Scientist: How does a binder grip a small, acidic protein whose greasy side chains lie scattered among carboxylates? It has to cover the nonpolar patches without stranding charges away from water.

Colleague: That is the problem posed by the acyl carrier protein of Proteiniclasticum sediminis, and the binder here is a nanobody. Every structure and outcome we discuss comes from computation, with no assay behind it.

Scientist: The target sequence is: MIFEKVQEVLAKELSMDKGEILLESSFEDLGIDSLDLVELVMQLEEEFDITIDEAEGLKTIKEVVDYIAAKVG

The starting nanobody, our first baseline, is: QVQLVESGGGLVQAGGSLRLSCAASGSISGIYVVGWYRQAPGKQREVVATSDEGYPPRYADSVKGRFTISRDNDKNTVDLQMNNLKPEDTADYYCRAIELIDDVLYATYWGQGTQVTVSS

The two are predicted to dock like this:
Amino acid sequence: MIFEKVQEVLAKELSMDKGEILLESSFEDLGIDSLDLVELVMQLEEEFDITIDEAEGLKTIKEVVDYIAAKVG
Amino acid sequence: QVQLVESGGGLVQAGGSLRLSCAASGSISGIYVVGWYRQAPGKQREVVATSDEGYPPRYADSVKGRFTISRDNDKNTVDLQMNNLKPEDTADYYCRAIELIDDVLYATYWGQGTQVTVSS
């Protein structure tokens, strides 16, 4: 549910197939540069109605999903 | 941790110019991606312009050719020069810094915002 929504946001913003976005994928694996990340962070905040602030180092999609789950829960 | 303070907002006639400044409490060189965002009444927040050292700035299509983002590492500021302003540019403008180290996101920081009103 959270993961699927994260996949949808990333696939749309990066113009890639949802199936290419795995929990173990890193931003580097997906080719996400710093400018893409600025937009993606805002889109994720919008989707989940949260503010992303201190995050202890988010590198993988799993870490993003876990962070969002903690924020919404 | 960094604190951000925006300034330079105000009331301006269509076709006019404003320069917004985002002052950081510490060094922003090296690891901070800094963006200007805006939110118009009743609208979603949008990214207006983004600065990352070593990369060309990126702009929203609606502001390309009119707005210019620039960094001054000596003053720890990121400015947004806004030219040929339109009523559609009326919004609260926010500065945001994103702390990235080797493509790992550690934190983001928001400023408090500055209001821009463009009258016809």

Numbering runs sequentially along each chain, with no antibody scheme. In the binder's CDR3, L105 rests against target L37 and L58, with backbone hydrogen bonds to G57 and L58. Would L105->F be expected to disrupt binding?

Colleague: Yes, predicted binding is badly disrupted. F105 keeps the backbone bonds and L58, trading L37 for target V41, I52 and A55. But the pose shifts: binder Y37 and V47 lose target M42, and binder D52 nears the like-charged target E39. The ring seems to fit at the expense of the wider interface, so we keep the starting design.

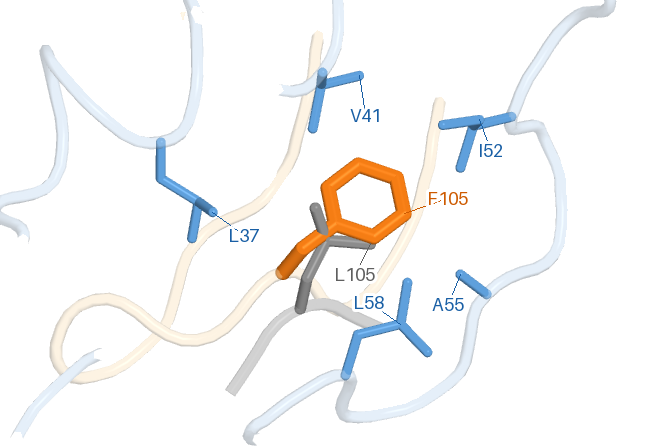
L105->F, with the old side chain in gray, the new one in orange, and target L37, V41, I52, A55 and L58 in blue. In every panel, a dashed line is a polar contact in that particular model; the description keeps to bonds found in a majority of the models.

Scientist: Binder L100, also in CDR3, touches target S34 and L37. Does L100->Y reduce the modelled affinity?

Colleague: No, modelled affinity increases. Y100 keeps those contacts, reaches target F27 and hydrogen-bonds to the backbone of I32. Tyrosine probably suits this spot because its ring covers nonpolar surface while its hydroxyl finds a polar partner. Binder Y55 also settles against target L35. This mutant becomes the baseline.

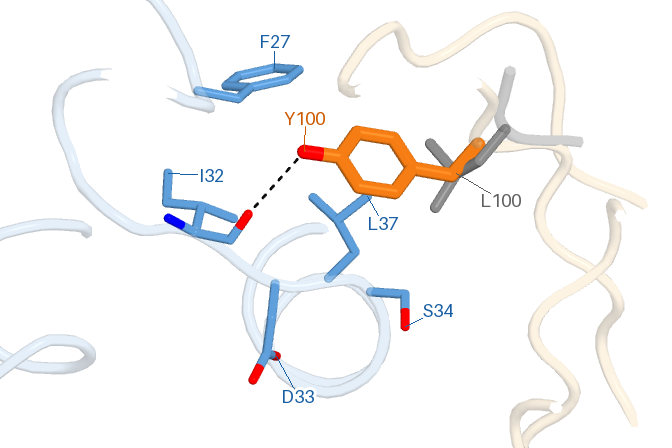
L100->Y beside target F27, I32, S34 and L37.

Scientist: Binder Y106 in CDR3 lies on target G57 and makes a backbone hydrogen bond with A55. Is the Y106->R mutant predicted to be the better binder?

Colleague: No, it is predicted to be worse. The backbone bond survives, but the G57 contact goes, and arginine finds no salt bridge despite the acidic target. A flat ring may simply lie better against a glycine.

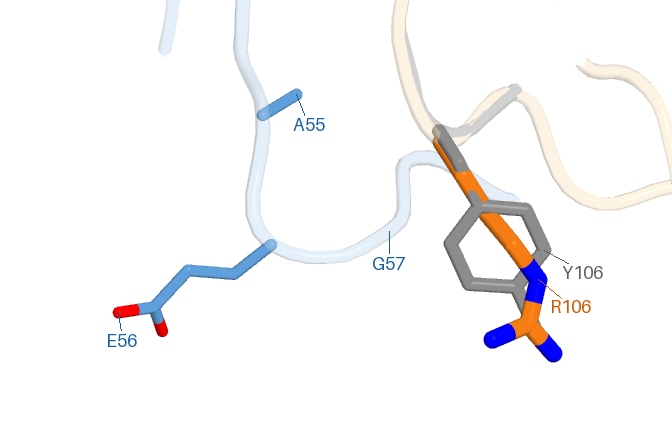
Y106->R near target A55, E56 and G57.

Scientist: In this baseline, binder L105 leans on target L58 and pairs with its backbone. Is L105->T a stronger binder in the model?

Colleague: No, it is computed to be far weaker, and no reliable pose emerges. Threonine is shorter and partly polar, which presumably suits these hydrophobic surroundings poorly.

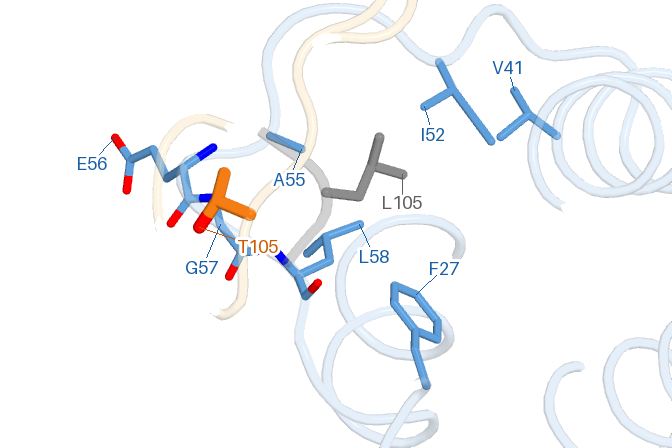
L105->T laid onto the baseline pose, among target F27, V41, I52 and L58.

Scientist: Binder D52 in CDR2 hydrogen-bonds to target S34. Can the D52->S mutant out-bind the baseline in the predictions?

Colleague: No, it falls far short, and the model cannot place it with confidence. Serine can form hydrogen bonds too, but it may lack the reach or charge needed to hold S34.

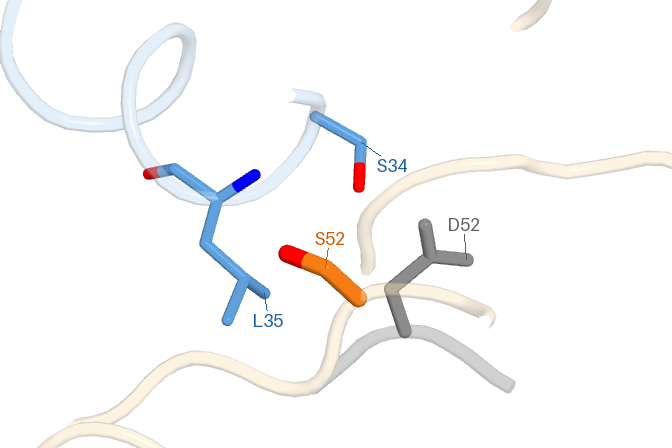
D52->S overlaid on the baseline pose, beside target S34 and L35.

Scientist: Binder G35 in CDR1 only grazes target V38. With G35->S, is predicted binding tightened or loosened?

Colleague: Seemingly neither. Serine also just brushes V38. In the framework, binder Y37 loses its hold on V38 and binder V47 its contact with target E39, at no evident cost. With nothing gained, the baseline keeps its glycine.

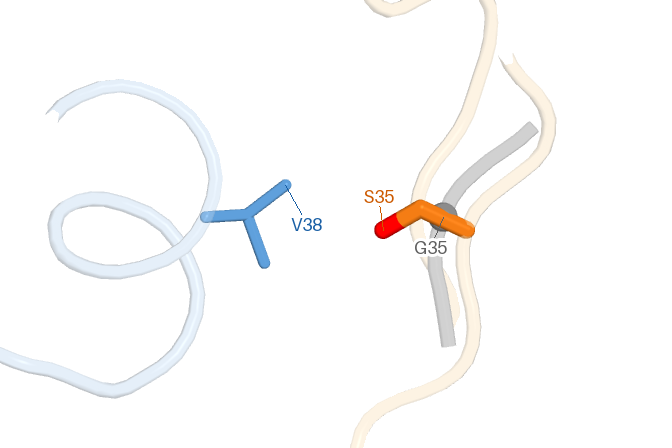
G35->S next to target V38.

Scientist: Binder T50 in CDR2 sits against target L35 and V38. Would T50->L disrupt binding in the model?

Colleague: Yes, modelled binding is severely disrupted. Leucine touches the same residues, while binder V47 loses target V38 and E39, and Y37 loses its hydrogen bond to the V38 backbone. Some of those losses were harmless with G35->S, so they explain this only partly. The larger side chain may crowd the helix.

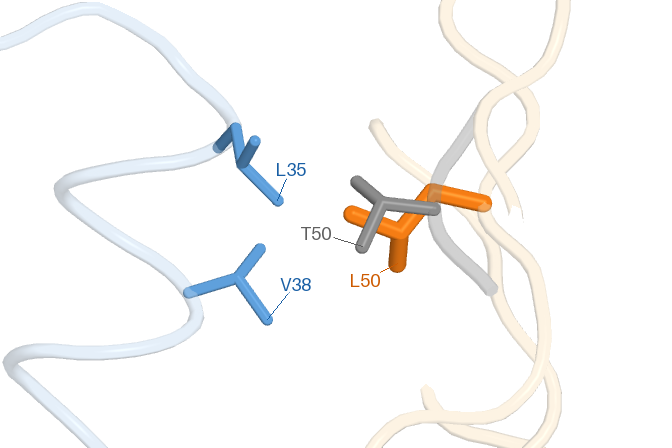
T50->L against target L35 and V38.

Scientist: Binder Y55 in CDR2 covers target D33 and L35. Does Y55->N reduce the predicted affinity?

Colleague: Yes, it seems to decrease. N55 still touches L35 but no longer D33, and binder D52 replaces T50 against L35. A small amide probably covers this surface less well than a ring.

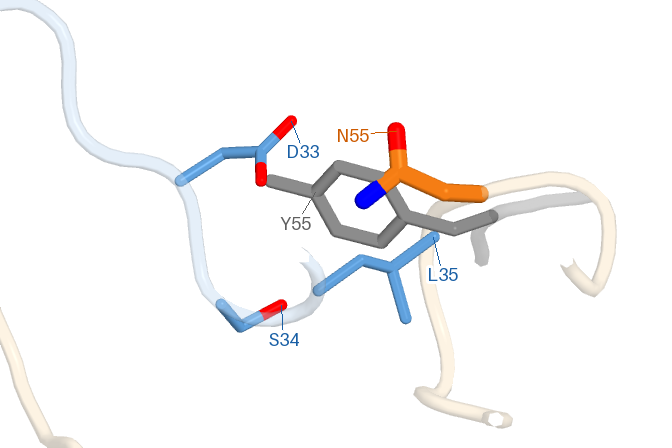
Y55->N near target D33, S34 and L35.

Scientist: Back to binder L105, with its side-chain and backbone contacts to target L58. Is L105->V predicted to be the better binder?

Colleague: No, it is predicted to be much worse. Valine keeps the backbone bond but lies against target F27 and L37 instead of L58. Meanwhile binder Y100 loses both F27 and its hydrogen bond to I32. Being hydrophobic is apparently not enough: the shorter, branched residue seems to disturb the tyrosine's seat.

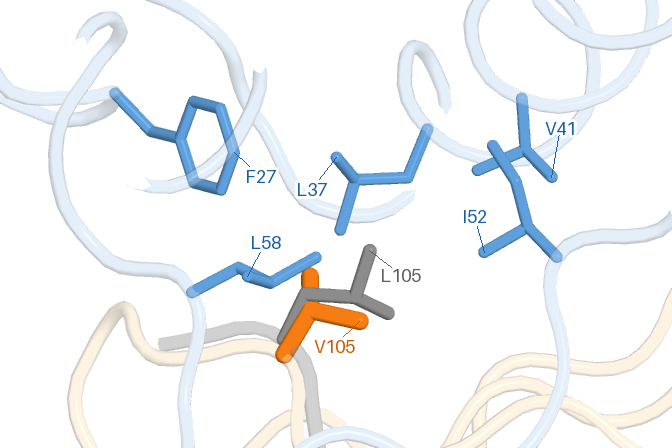
L105->V among target F27, L37, V41, I52 and L58.

Scientist: Binder Y55, again, rests on target D33 and L35. Is Y55->G expected to be stronger than the baseline?

Colleague: No, it is expected to be much weaker. Glycine makes no lasting contact with the target, and a new salt bridge from binder R45 to target E45 does not compensate. From tyrosine to asparagine to glycine, less side chain goes with poorer predictions, suggesting that coverage matters here.

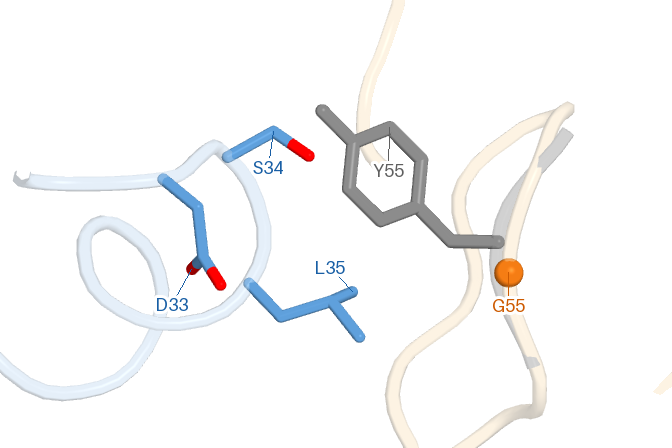
Y55->G beside target D33, S34 and L35.

Scientist: Returning to binder D52 and its hydrogen bond to target S34, can D52->Q out-bind the baseline in the model?

Colleague: No, it is predicted to trail by a wide margin. Glutamine hardly reaches S34, and binder T50 takes up the hydrogen bond. Binder R58 loses its salt bridge to target D36, Y55 loses L35, and Y100 loses its bond to I32. Since shorter and longer neutral residues both fare badly, aspartate's length, charge or both seem to matter.

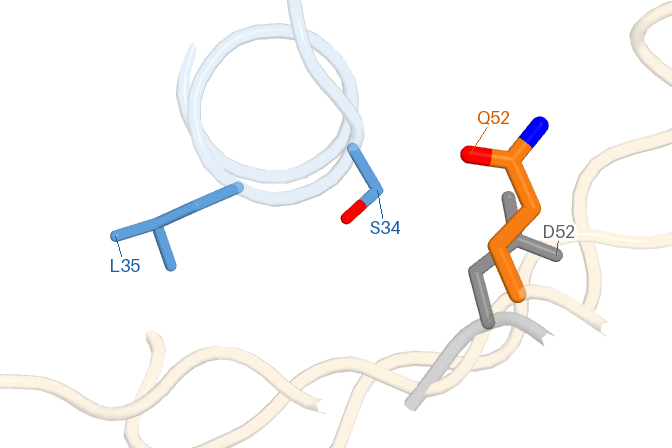
D52->Q next to target S34 and L35.

Scientist: Binder L105 meets target L58 through both side chain and backbone. With L105->G, is computed binding tightened or loosened?

Colleague: Greatly loosened, by the look of it, with no dependable pose. Glycine could still form the backbone bond, but it likely leaves a hydrophobic gap and a floppier loop.

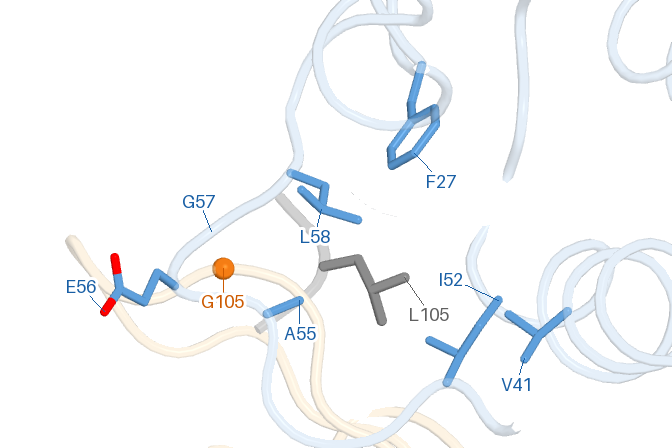
L105->G superimposed on the baseline pose, with target F27, V41, I52 and L58.

Scientist: Binder Y106 has its contact with target G57 and its backbone bond to A55. Would Y106->I disrupt predicted binding?

Colleague: Yes, the prediction worsens. Like arginine, isoleucine keeps the backbone bond and loses G57. That a charged and a greasy replacement behave alike points to the ring's shape as the useful feature.

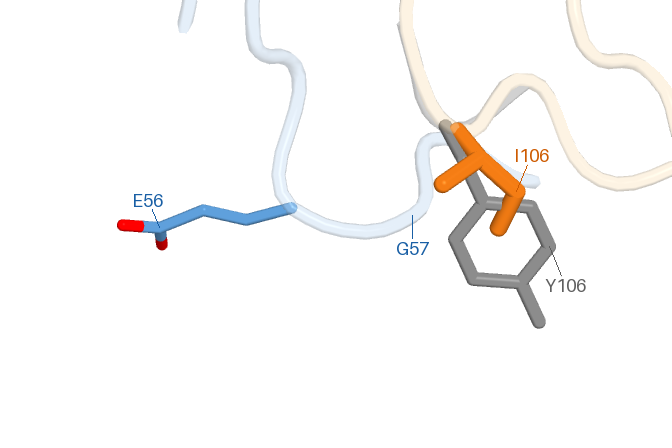
Y106->I near target E56 and G57.

Scientist: Take binder L105 again, packed against target L58 and bonded to its backbone. Does L105->P reduce the modelled affinity?

Colleague: Yes, it seems to drop sharply, and the model settles on no convincing pose. Proline lacks an amide hydrogen and restricts the chain, so it probably spoils the backbone pairing as well as offering less side chain.

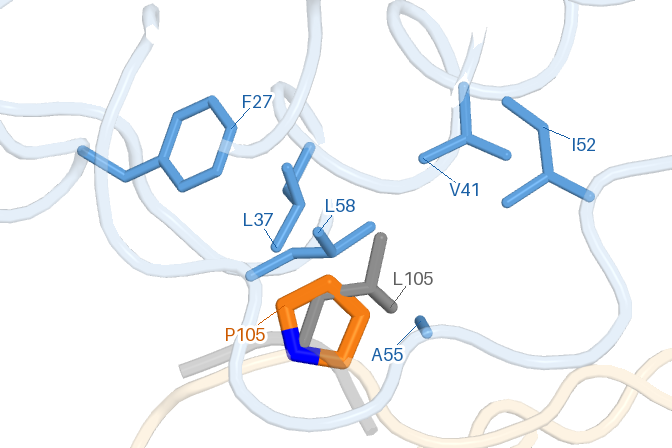
L105->P among target F27, L37, V41, I52 and L58.

Scientist: The baseline now carries Y100, and its L105 touches and pairs with target L58. Is L105->F predicted to be the better binder in this setting?

Colleague: Yes, it is predicted to be better. F105 keeps L58 and the backbone bond and adds target I52 and A55, with no contacts lost elsewhere. The same substitution did badly in the starting design, which differs only at position 100. Y100 plausibly steadies the pose so that the ring can fill this hollow without displacing the binder. This mutant is the new baseline.

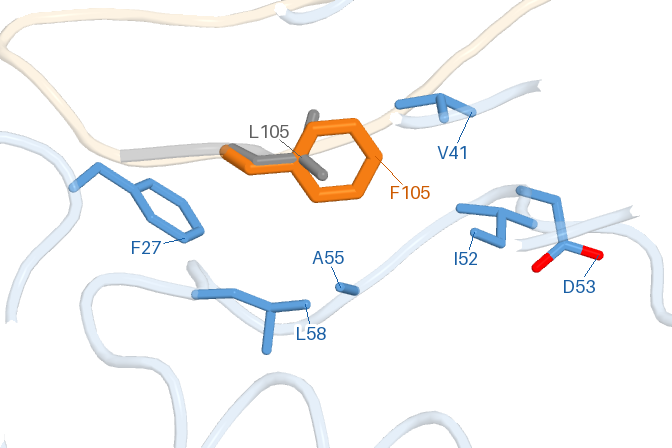
L105->F surrounded by target F27, V41, I52, A55 and L58.

Scientist: Binder T108 in CDR3 hydrogen-bonds to the backbones of target I52 and D53. Is T108->N computed to be a stronger binder?

Colleague: No, it is computed to be far weaker. Asparagine keeps those bonds, adds one to target E45 and touches V41. However, binder Y37 loses its bond to the V38 backbone and V47 loses V38 and E39, as with T50->L. The binder may sit differently on the helix, though the contacts do not fully explain so large a drop.

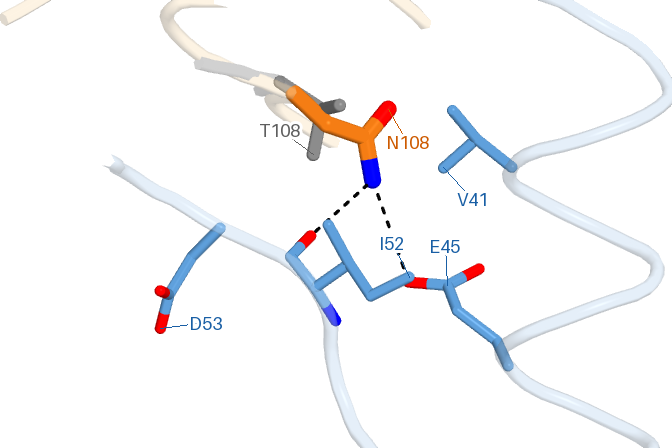
T108->N near target V41, E45, I52 and D53.

Scientist: Binder A107 in CDR3 lies against target E54. Can A107->R out-bind the baseline in the predictions?

Colleague: No, it falls well short, and its pose is too uncertain to read. Despite the nearby acids, a long side chain may not fit between residues that pair with the target's backbone.

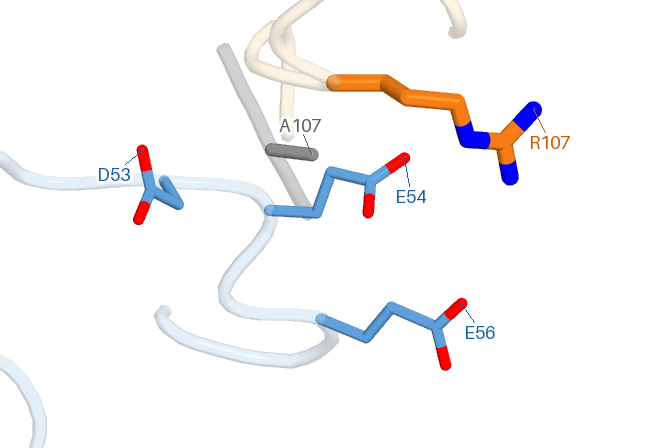
A107->R beside target D53, E54 and E56.

Scientist: Which design comes out best overall?

Colleague: The one carrying L100->Y and L105->F. It is predicted to bind far better than the start, with a confidently modelled interface. Its sequence is: QVQLVESGGGLVQAGGSLRLSCAASGSISGIYVVGWYRQAPGKQREVVATSDEGYPPRYADSVKGRFTISRDNDKNTVDLQMNNLKPEDTADYYCRAIEYIDDVFYATYWGQGTQVTVSS

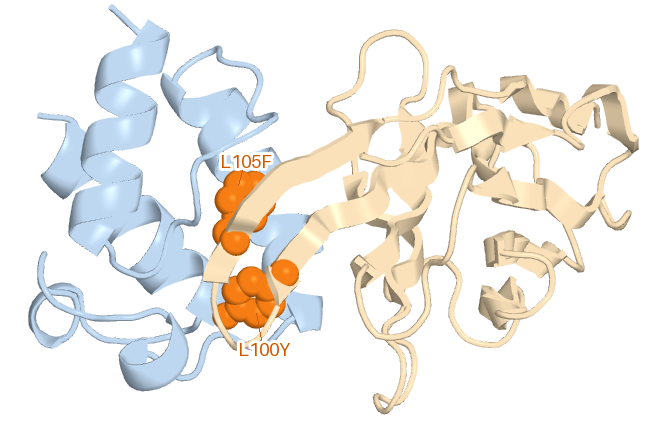
The final complex, with the target in pale blue, the binder in pale orange, and the changed side chains Y100 and F105 as orange spheres.

Scientist: So what does this target want from a binder?

Colleague: The predictions favor aromatic side chains along a CDR3 that pairs with the target's backbone. Binder Y100 covers target F27 and L37 and bonds to I32. Position 105 wants a large hydrophobic residue against target L58, with phenylalanine preferred only once Y100 is present. Binder Y106 lies over target G57, while the compact A107 and T108 follow the loop from I52 to E54.

In CDR2, the predictions favor a small T50 against target V38, aspartate at 52 for target S34, and tyrosine at 55 over target L35. Binder Y37 and V47 cover target V38 and M42, and binder R58 and R96 form salt bridges with target D33, D36 and E45, though none of those binder positions was varied.

The predictions argue against small residues or proline at 105, losing the rings at 55 and 106, neutral stand-ins for D52, and extra bulk at 50, 107 or 108. They also discourage adding arginine merely because the target is acidic, or dismissing a substitution after seeing it in only one background.